# Designing a minibinder for a Coriobacteriia helix-turn-helix regulator

The target is a helix-turn-helix transcriptional regulator from Coriobacteriia. Its site combines a loop near the N-terminus with neighboring helices, presenting both hydrophobic and acidic side chains.

Target sequence: MATNETDSIFLIDSKEAAFVLGISSRTLANWRCKGRGPAYIRLGKKRSPVMYRLSDVQDWIVEHQVKASGDARR

The starting binder, 77 residues long: SLSELYRRFLRELDRVYDSVPPSNRPLKEAIRKVAEFMRNLLEMLKAAGLEDDPEAQRRFERIQRRLLEQIRALNAQ

The predicted pose of the binder on its target:
Amino acid sequence: MATNETDSIFLIDSKEAAFVLGISSRTLANWRCKGRGPAYIRLGKKRSPVMYRLSDVQDWIVEHQVKASGDARR
Amino acid sequence: SLSELYRRFLRELDRVYDSVPPSNRPLKEAIRKVAEFMRNLLEMLKAAGLEDDPEAQRRFERIQRRLLEQIRALNAQ
């Protein structure tokens, strides 16, 4: 599992991830509830803060971005 | 401007990169990937017309500080 060290090293919080994705923090939280959006890490017990790996956010954008009509959505 | 924030960030990354022992290649590679990530974010924000938007600048800078903090913590180990 050392082969993915660079992919898992860096974390950003939910507000930062939402900014990178071009959506509100509320929308990103709704995505988590519906099982959508980038993978995330919960930092402990249930209501704990979530963090996102930088690589997971970037990969999700690449896989889900619609080039021809794609402006960032709220 | 976001471009100025990015150039300053790169100078800070270069300084840390040079201090990382050559044997710690994973950290050196991770620093390069952080630079690439922030460049891609910069380009996306510029395309959205946010180069000079103060809120976008604050949020961009916050992400820079968070990533530098993590890089420095890993290098100190």

The binder faces the site with helices 2 and 3. Its A30, V34, L67, Q70 and I71 surround target F10, while L45, A56, R59 and I63 gather around target F19. Binder F37 spans target V20, L54 and Q58, and binder R62 and R66 form salt bridges with target D13 and E16.

All structures and effects on binding here are computed, not measured, and may be mistaken. Each mutant is made from and compared with the parent, meaning the best design so far.

## The target's loop, acidic patch and helical face

The first mutant combines R15A, S23G and L74Q, and is expected to make no real difference, so the starting design remains the parent. Binder positions 15 and 23 have no lasting contact with the target before or after. At 74, glutamine rests against target I9 as leucine does, suggesting that this spot tolerates a polar side chain.

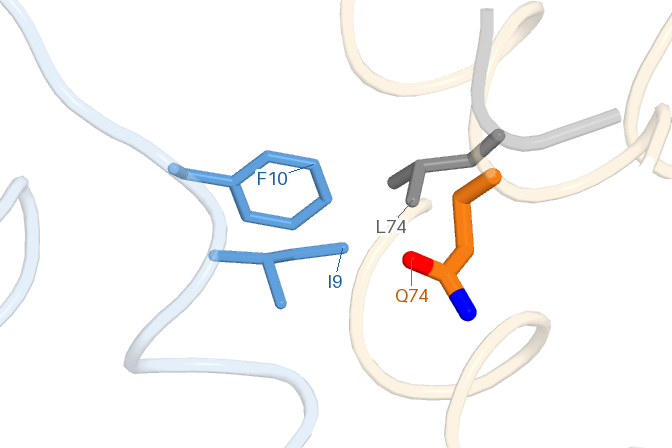
L74Q beside target I9 and F10, with the old side chain in gray, the new one in orange and target residues in blue. Throughout, dashed lines are the polar contacts of just the one model drawn; the discussion ignores those that don't recur across predictions.

R66K, on helix 3, is expected to hurt and is not kept. Lysine preserves the salt bridges to target D13 and E16 and still lies against E16, but loses arginine's packing with I12 and D13. Charge alone seems insufficient: arginine's longer reach and flat guanidinium group probably cover this patch better.

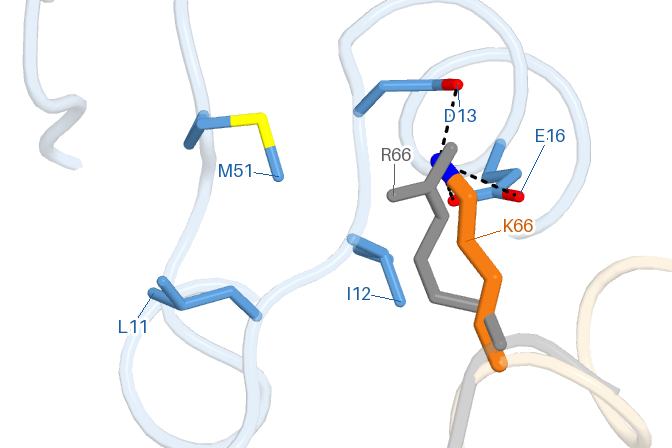
R66K with target L11, I12, D13, E16 and M51.

Together, A30G, K33V and F37I are expected to hurt badly, and they are dropped. Glycine gives up alanine's packing on target T6 and F10, only grazing I9 and F10, while position 33 trades a faint contact with D7 for one with T6. Isoleucine at 37 keeps target L54 but loses V20 and Q58. Helix 3 loosens too, with binder A56 leaving target F19 and R62 losing its bridge to D13 and its packing on E16. No single change can be blamed.

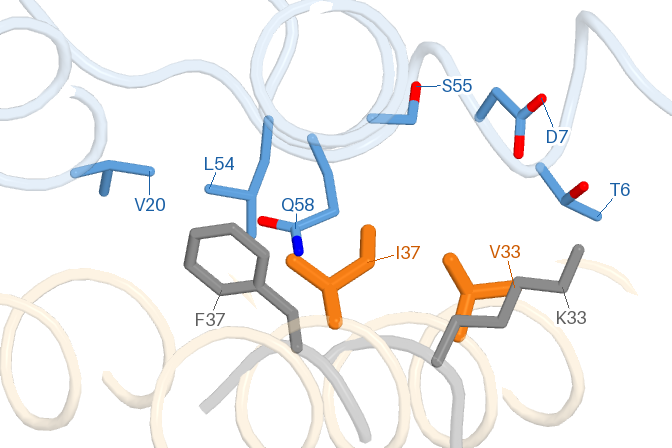
F37I and K33V with target T6, D7, V20, L54, S55 and Q58.

The mutant carrying V34Q, L41V and F60Q is also expected to hurt greatly and is discarded. In the parent, V34 sits against target F10, L41 meets V20 and F60 brushes F19. The mutant cannot be placed reliably on the target. Putting polar or shorter side chains at these hydrophobic positions may weaken the interface, the binder's own core, or both.

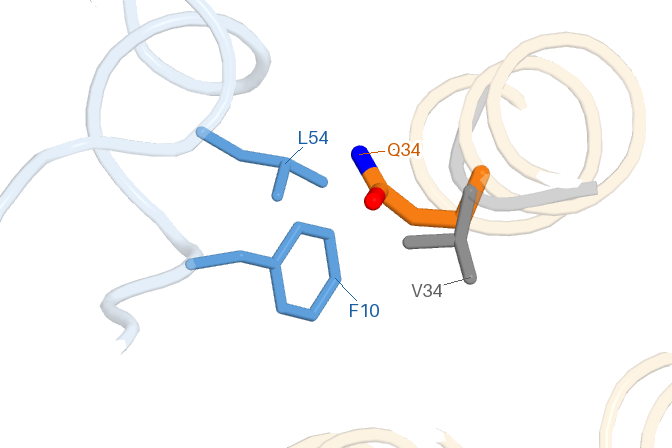
V34Q, laid onto the parent's pose, near target F10 and L54.

R66F alone is expected to hurt severely, so arginine stays. Phenylalanine cannot reproduce the salt bridges to target D13 and E16, and no dependable binding arrangement emerges. Read alongside the milder loss with lysine, this suggests that positive charge matters at 66 and that arginine's shape adds to it.

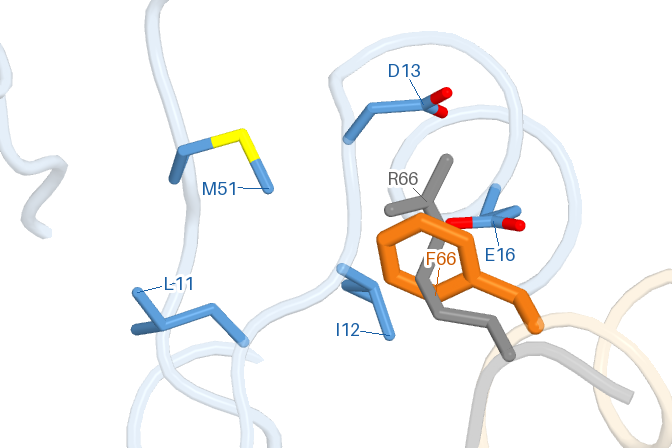
R66F with target L11, I12, D13, E16 and M51.

## Around target V20, F19 and F10

M44R, on helix 2, is expected to help, and this mutant becomes the parent. Methionine only skims target V20, whereas arginine donates a hydrogen bond to its backbone. A long polar side chain can use a backbone carbonyl that methionine cannot, which may explain the gain, although the bond does not persist in later parents. Binder R66 meanwhile stops packing against target D13 but retains its salt bridges.

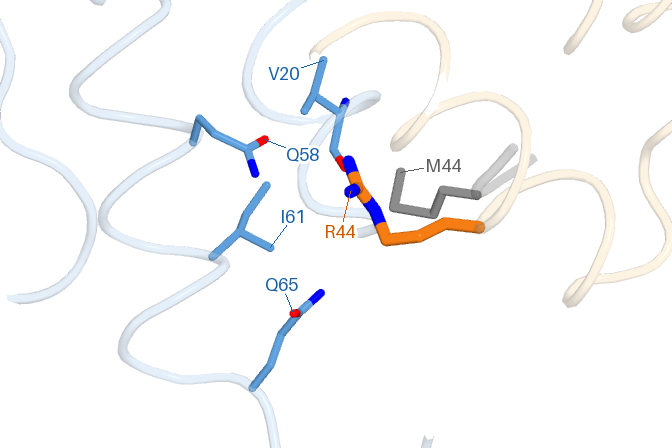
M44R with target V20, Q58, I61 and Q65.

Adding A48K, D52N and I71M is expected to help again, and all three are carried forward. Lysine at 48 comes just within reach of target G22, where alanine has no stable contact, and loop position 52 stays off the target. Methionine at 71 lies against target F10, as isoleucine does. Its flexibility might suit the ring, or the added net positive charge might suit the acidic site, but the contacts do not settle the cause.

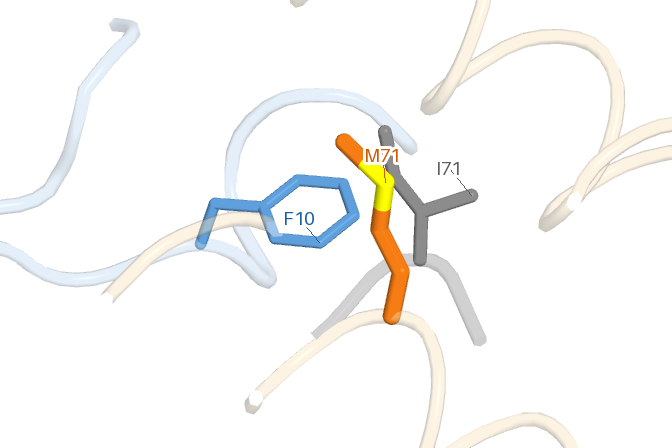
I71M beside target F10.

P26S is expected neither to help nor to hurt, and proline stays. At this end of helix 2, a glancing contact with target T6 gives way to packing against N4, apparently without benefit.

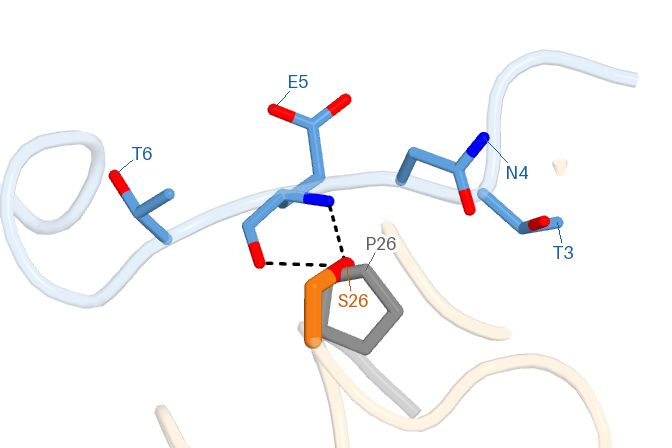
P26S with target T3, N4, E5 and T6.

The changes A30Y, N40Y and A56Y are expected to hurt a great deal and are rejected. In the parent, A30 fits against target T6 and F10, A56 fits against F19, and N40 lightly touches Q58. With the tyrosines, the binder's placement becomes uncertain. Large rings may crowd spaces that hold only a methyl group, though their separate effects are unknown.

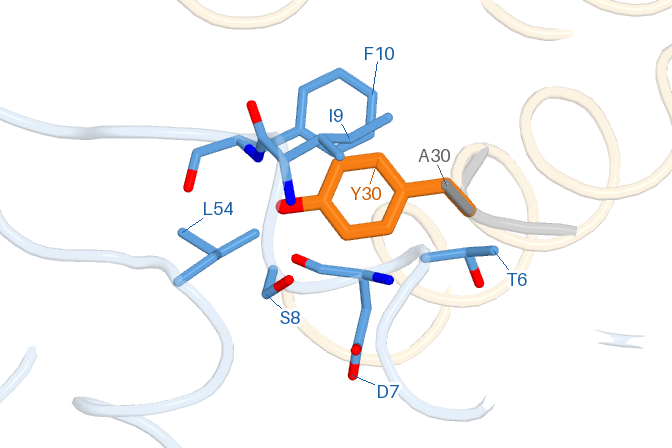
A30Y with target T6, D7, S8, I9, F10 and L54.

With L45R, predicted binding stays about level, so the parent is unchanged. Arginine keeps leucine's contact with target F19 and adds a hydrogen bond to its backbone, while binder L41 and F60 also settle against F19. The arginine's aliphatic stem plausibly stands in for leucine. Why the extra contacts bring no gain is unclear.

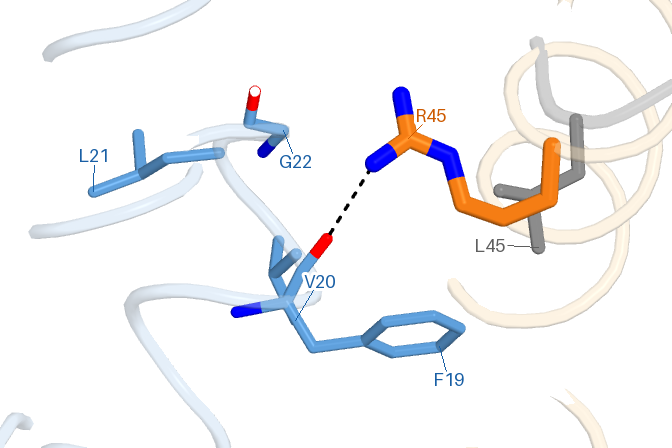
L45R with target F19, V20, L21 and G22.

## Along the target's loop from D7 to E16

Combining I31A, A56L and R66S is expected to hurt heavily, and none is retained. Position 31 loses a marginal contact with target F10, while leucine at 56 still meets F19. Serine at 66 merely grazes target L11 and E16, forfeiting the salt bridges and the packing on I12. Binder R62 also stops packing against target E16, and L74 against F10. Losing R66 is the likeliest cause, given the single changes there, but the others may contribute.

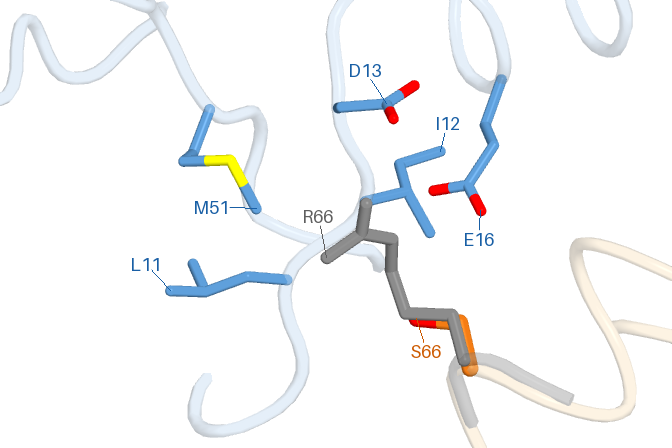
R66S with target L11, I12, D13, E16 and M51.

A30E, K33E and M71K are expected to do considerable harm as a set, leaving the parent in place. Glutamate at 30 contacts target S8 instead of T6 and F10, and glutamate at 33 loses lysine's contact with D7. Lysine at 71 still lies on target F10, but binder L74 leaves I9. New acids near D7 could be repelled, and a charge beside the F10 ring could be costly to bury.

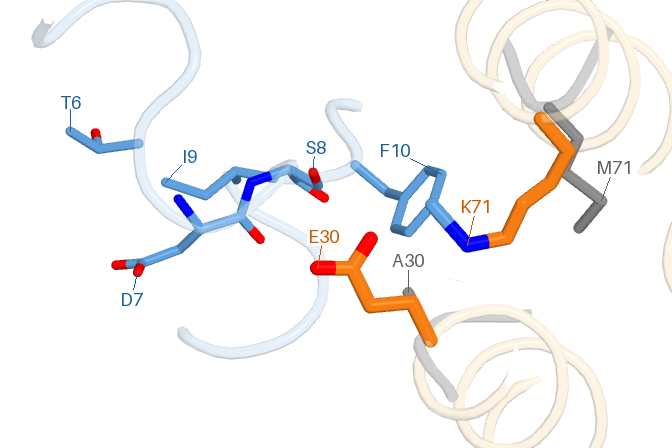
A30E and M71K with target T6, D7, S8, I9 and F10.

The mutant with F37Q, R44F and L67Y is expected to hurt sharply and is set aside. The parent's F37 covers target V20, L54 and Q58, its L67 meets F10 and L54, and its R44 now only brushes V20, Q58 and I61. The mutant yields no trustworthy complex to compare. An amide and a bulky phenol arriving together around hydrophobic L54 are one possible reason.

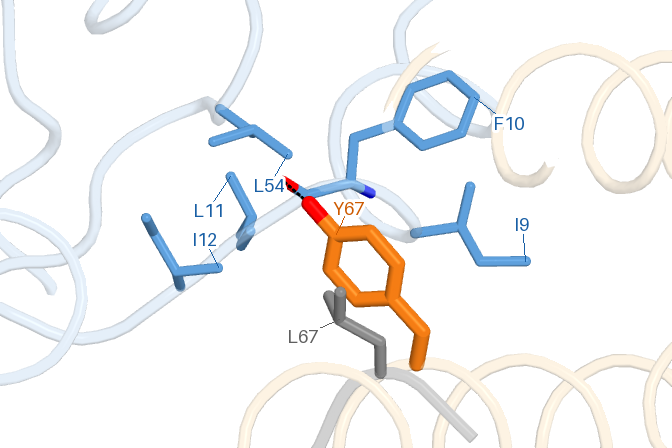
L67Y with target I9, F10, L11, I12 and L54.

A56I, R62K and L67F are likewise expected to hurt badly and are not adopted. Isoleucine at 56 maintains contact with target F19, and phenylalanine at 67 adds I12 to leucine's F10 and L54. Lysine at 62, however, loses the salt bridges to target D13 and E16 and finds no stable partner. That loss may be responsible, as may crowding by the larger hydrophobic residues.

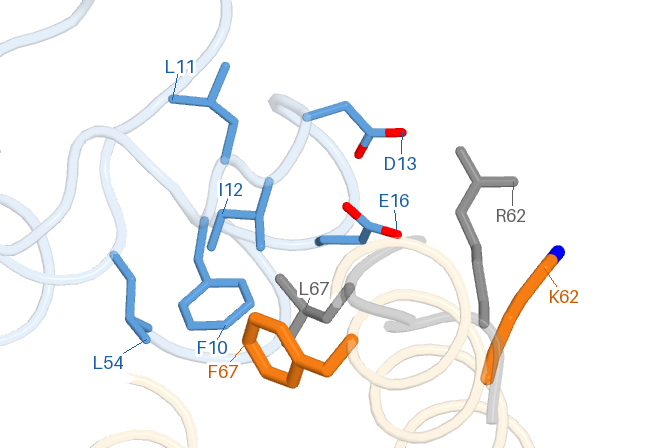
L67F and R62K with target F10, L11, I12, D13, E16 and L54.

## Target S8, F10 and the surface around L54

S3T, A30G and L74Q together are expected to help, giving a new parent. Position 3 remains away from the target. Glycine at 30 gives up packing on target T6 and only skims F10. Glutamine at 74 keeps leucine's contact with F10 and replaces packing on I9 with hydrogen bonds to target S8 and the I9 backbone. Binder P26 now lies against target D7, and its backbone hydrogen-bonds to S8.

Removing the methyl group at 30 may let the target's loop settle where glutamine can bond to it. L74Q appears earlier in a neutral mutant and A30G in a strongly unfavorable one, so the benefit seems to depend on context, and neither earns the credit alone.

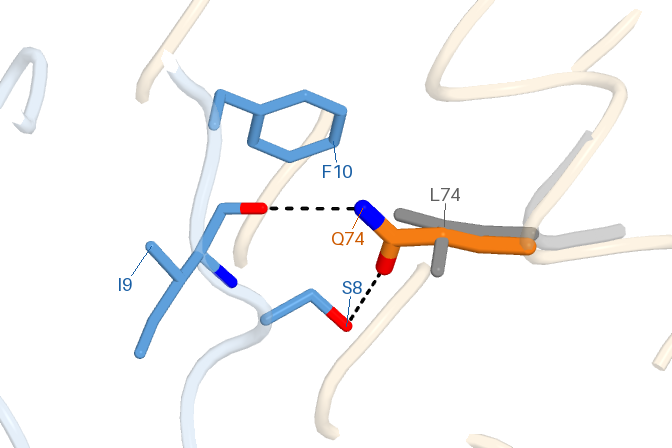
L74Q with target S8, I9 and F10.

Little net effect is expected from V34T, F37T and F60V, which are not carried forward. Threonine at 34 has only light contact with target F10 and L54, and threonine at 37 keeps L54 and Q58 but loses V20. Valine at 60 sits more firmly on target F19 as binder A56 leaves it. Similarly, binder L27 gains target F10 as L67 loses it, while binder E29 approaches the like-charged D7. Gains and losses may cancel, and an aromatic ring at 37 appears dispensable in this setting.

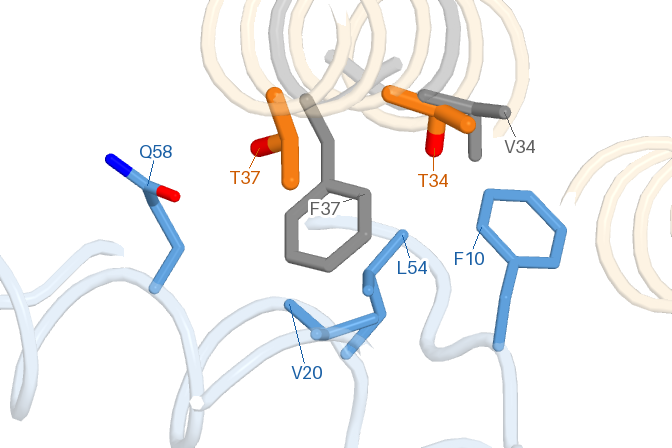
F37T and V34T with target F10, V20, L54 and Q58.

L27M, K33E and Q74Y are expected to leave binding much the same, so the parent stands. Position 27 exchanges a backbone hydrogen bond to target S8 for packing on T6 and F10, and position 33 loses its salt bridge to D7. Tyrosine at 74 rests on target I9 in place of glutamine's hydrogen bonds and F10 contact. Binder Q70 also gains I9, while P26 loses much of its hold on the loop. Hydrophobic packing seems to compensate for the lost polar contacts.

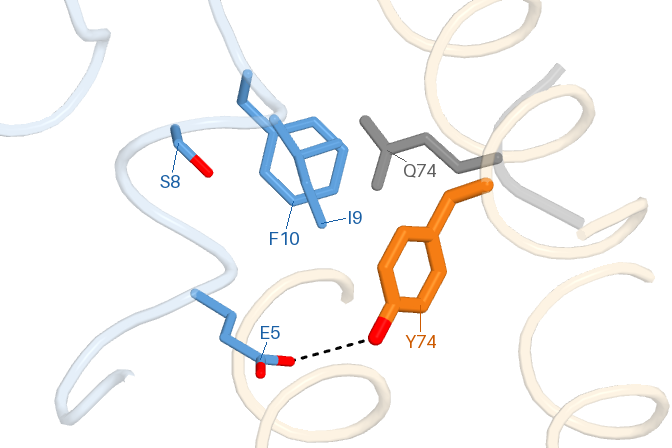
Q74Y with target E5, S8, I9 and F10.

V34I is expected to be neutral, and valine is retained. Either side chain lies against target F10, so the extra carbon seems to fit without reaching a new partner.

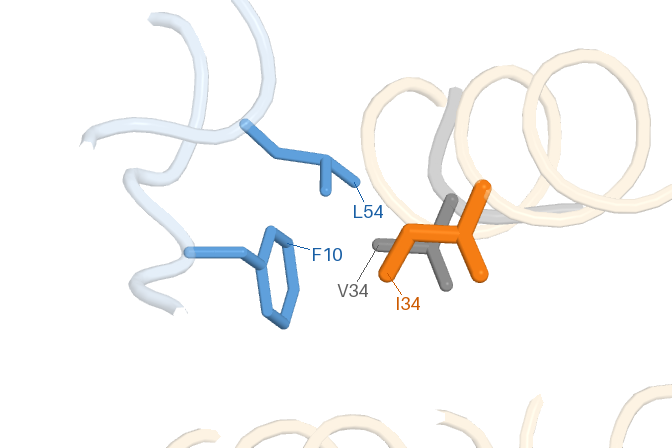
V34I with target F10 and L54.

The combination of E36W, F37L and R44L is expected to hurt greatly and is dropped. Tryptophan at 36 gains contact with target Q58, but leucine at 37 keeps only L54, losing V20 and Q58. Leucine at 44 grazes target V20, L21 and G22 instead of V20, Q58 and I61, and binder A56 leaves F19. Reduced coverage at 37 and the loss of arginine at 44 may both count against it.

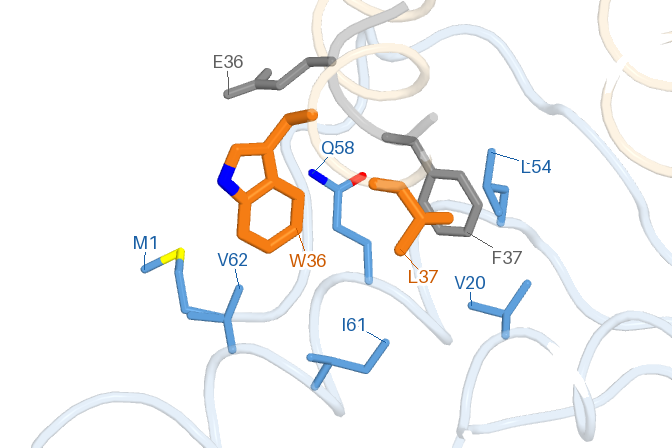
F37L and E36W with target M1, V20, L54, Q58, I61 and V62.

## The whole interface

The best design carries S3T, A30G, M44R, A48K, D52N, I71M and L74Q. It is predicted to bind far better than the starting design, and its interface is modelled with confidence.

Final sequence: SLTELYRRFLRELDRVYDSVPPSNRPLKEGIRKVAEFMRNLLERLKAKGLENDPEAQRRFERIQRRLLEQMRAQNAQ

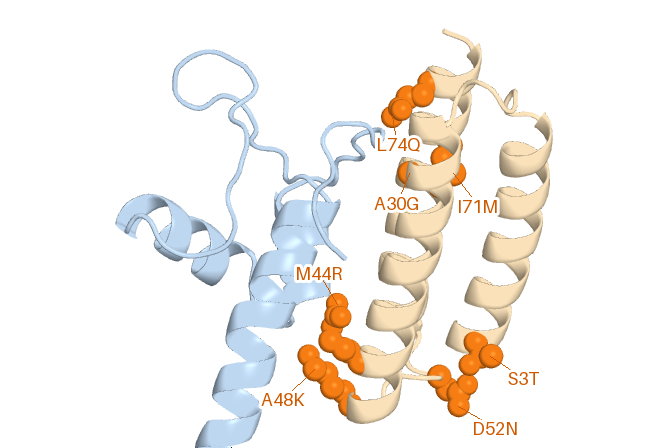
The final complex, with the target in pale blue, the binder in pale orange and side chains that differ from the start as orange spheres.

The predictions favor arginines facing target D13 and E16. The evidence is clearest at binder position 66, where even lysine is expected to hurt, and less direct at 62. Arginine is also favored over methionine at 44, near target V20.

Around target F10, F19, V20 and L54, the favored surface is largely hydrophobic: binder valine or isoleucine at 34, with F37, L41, L45, A56, I63, L67 and M71. Position 45 accepts arginine, and 34 and 37 accept threonine in one combination. Along the target's loop, the predictions favor a small residue at binder position 30, with hydrogen bonds from Q70, Q74 and the backbone at 26 and 27, and K33 paired with target D7. A more hydrophobic arrangement there does about as well.

The predictions argue most directly against replacing R66. Bulky or acidic residues at 30, larger ones at 56, aromatics at 67, a charge at 71, glutamine at 34, and isoleucine, leucine or glutamine at 37 also warrant caution, though each appears only alongside other changes.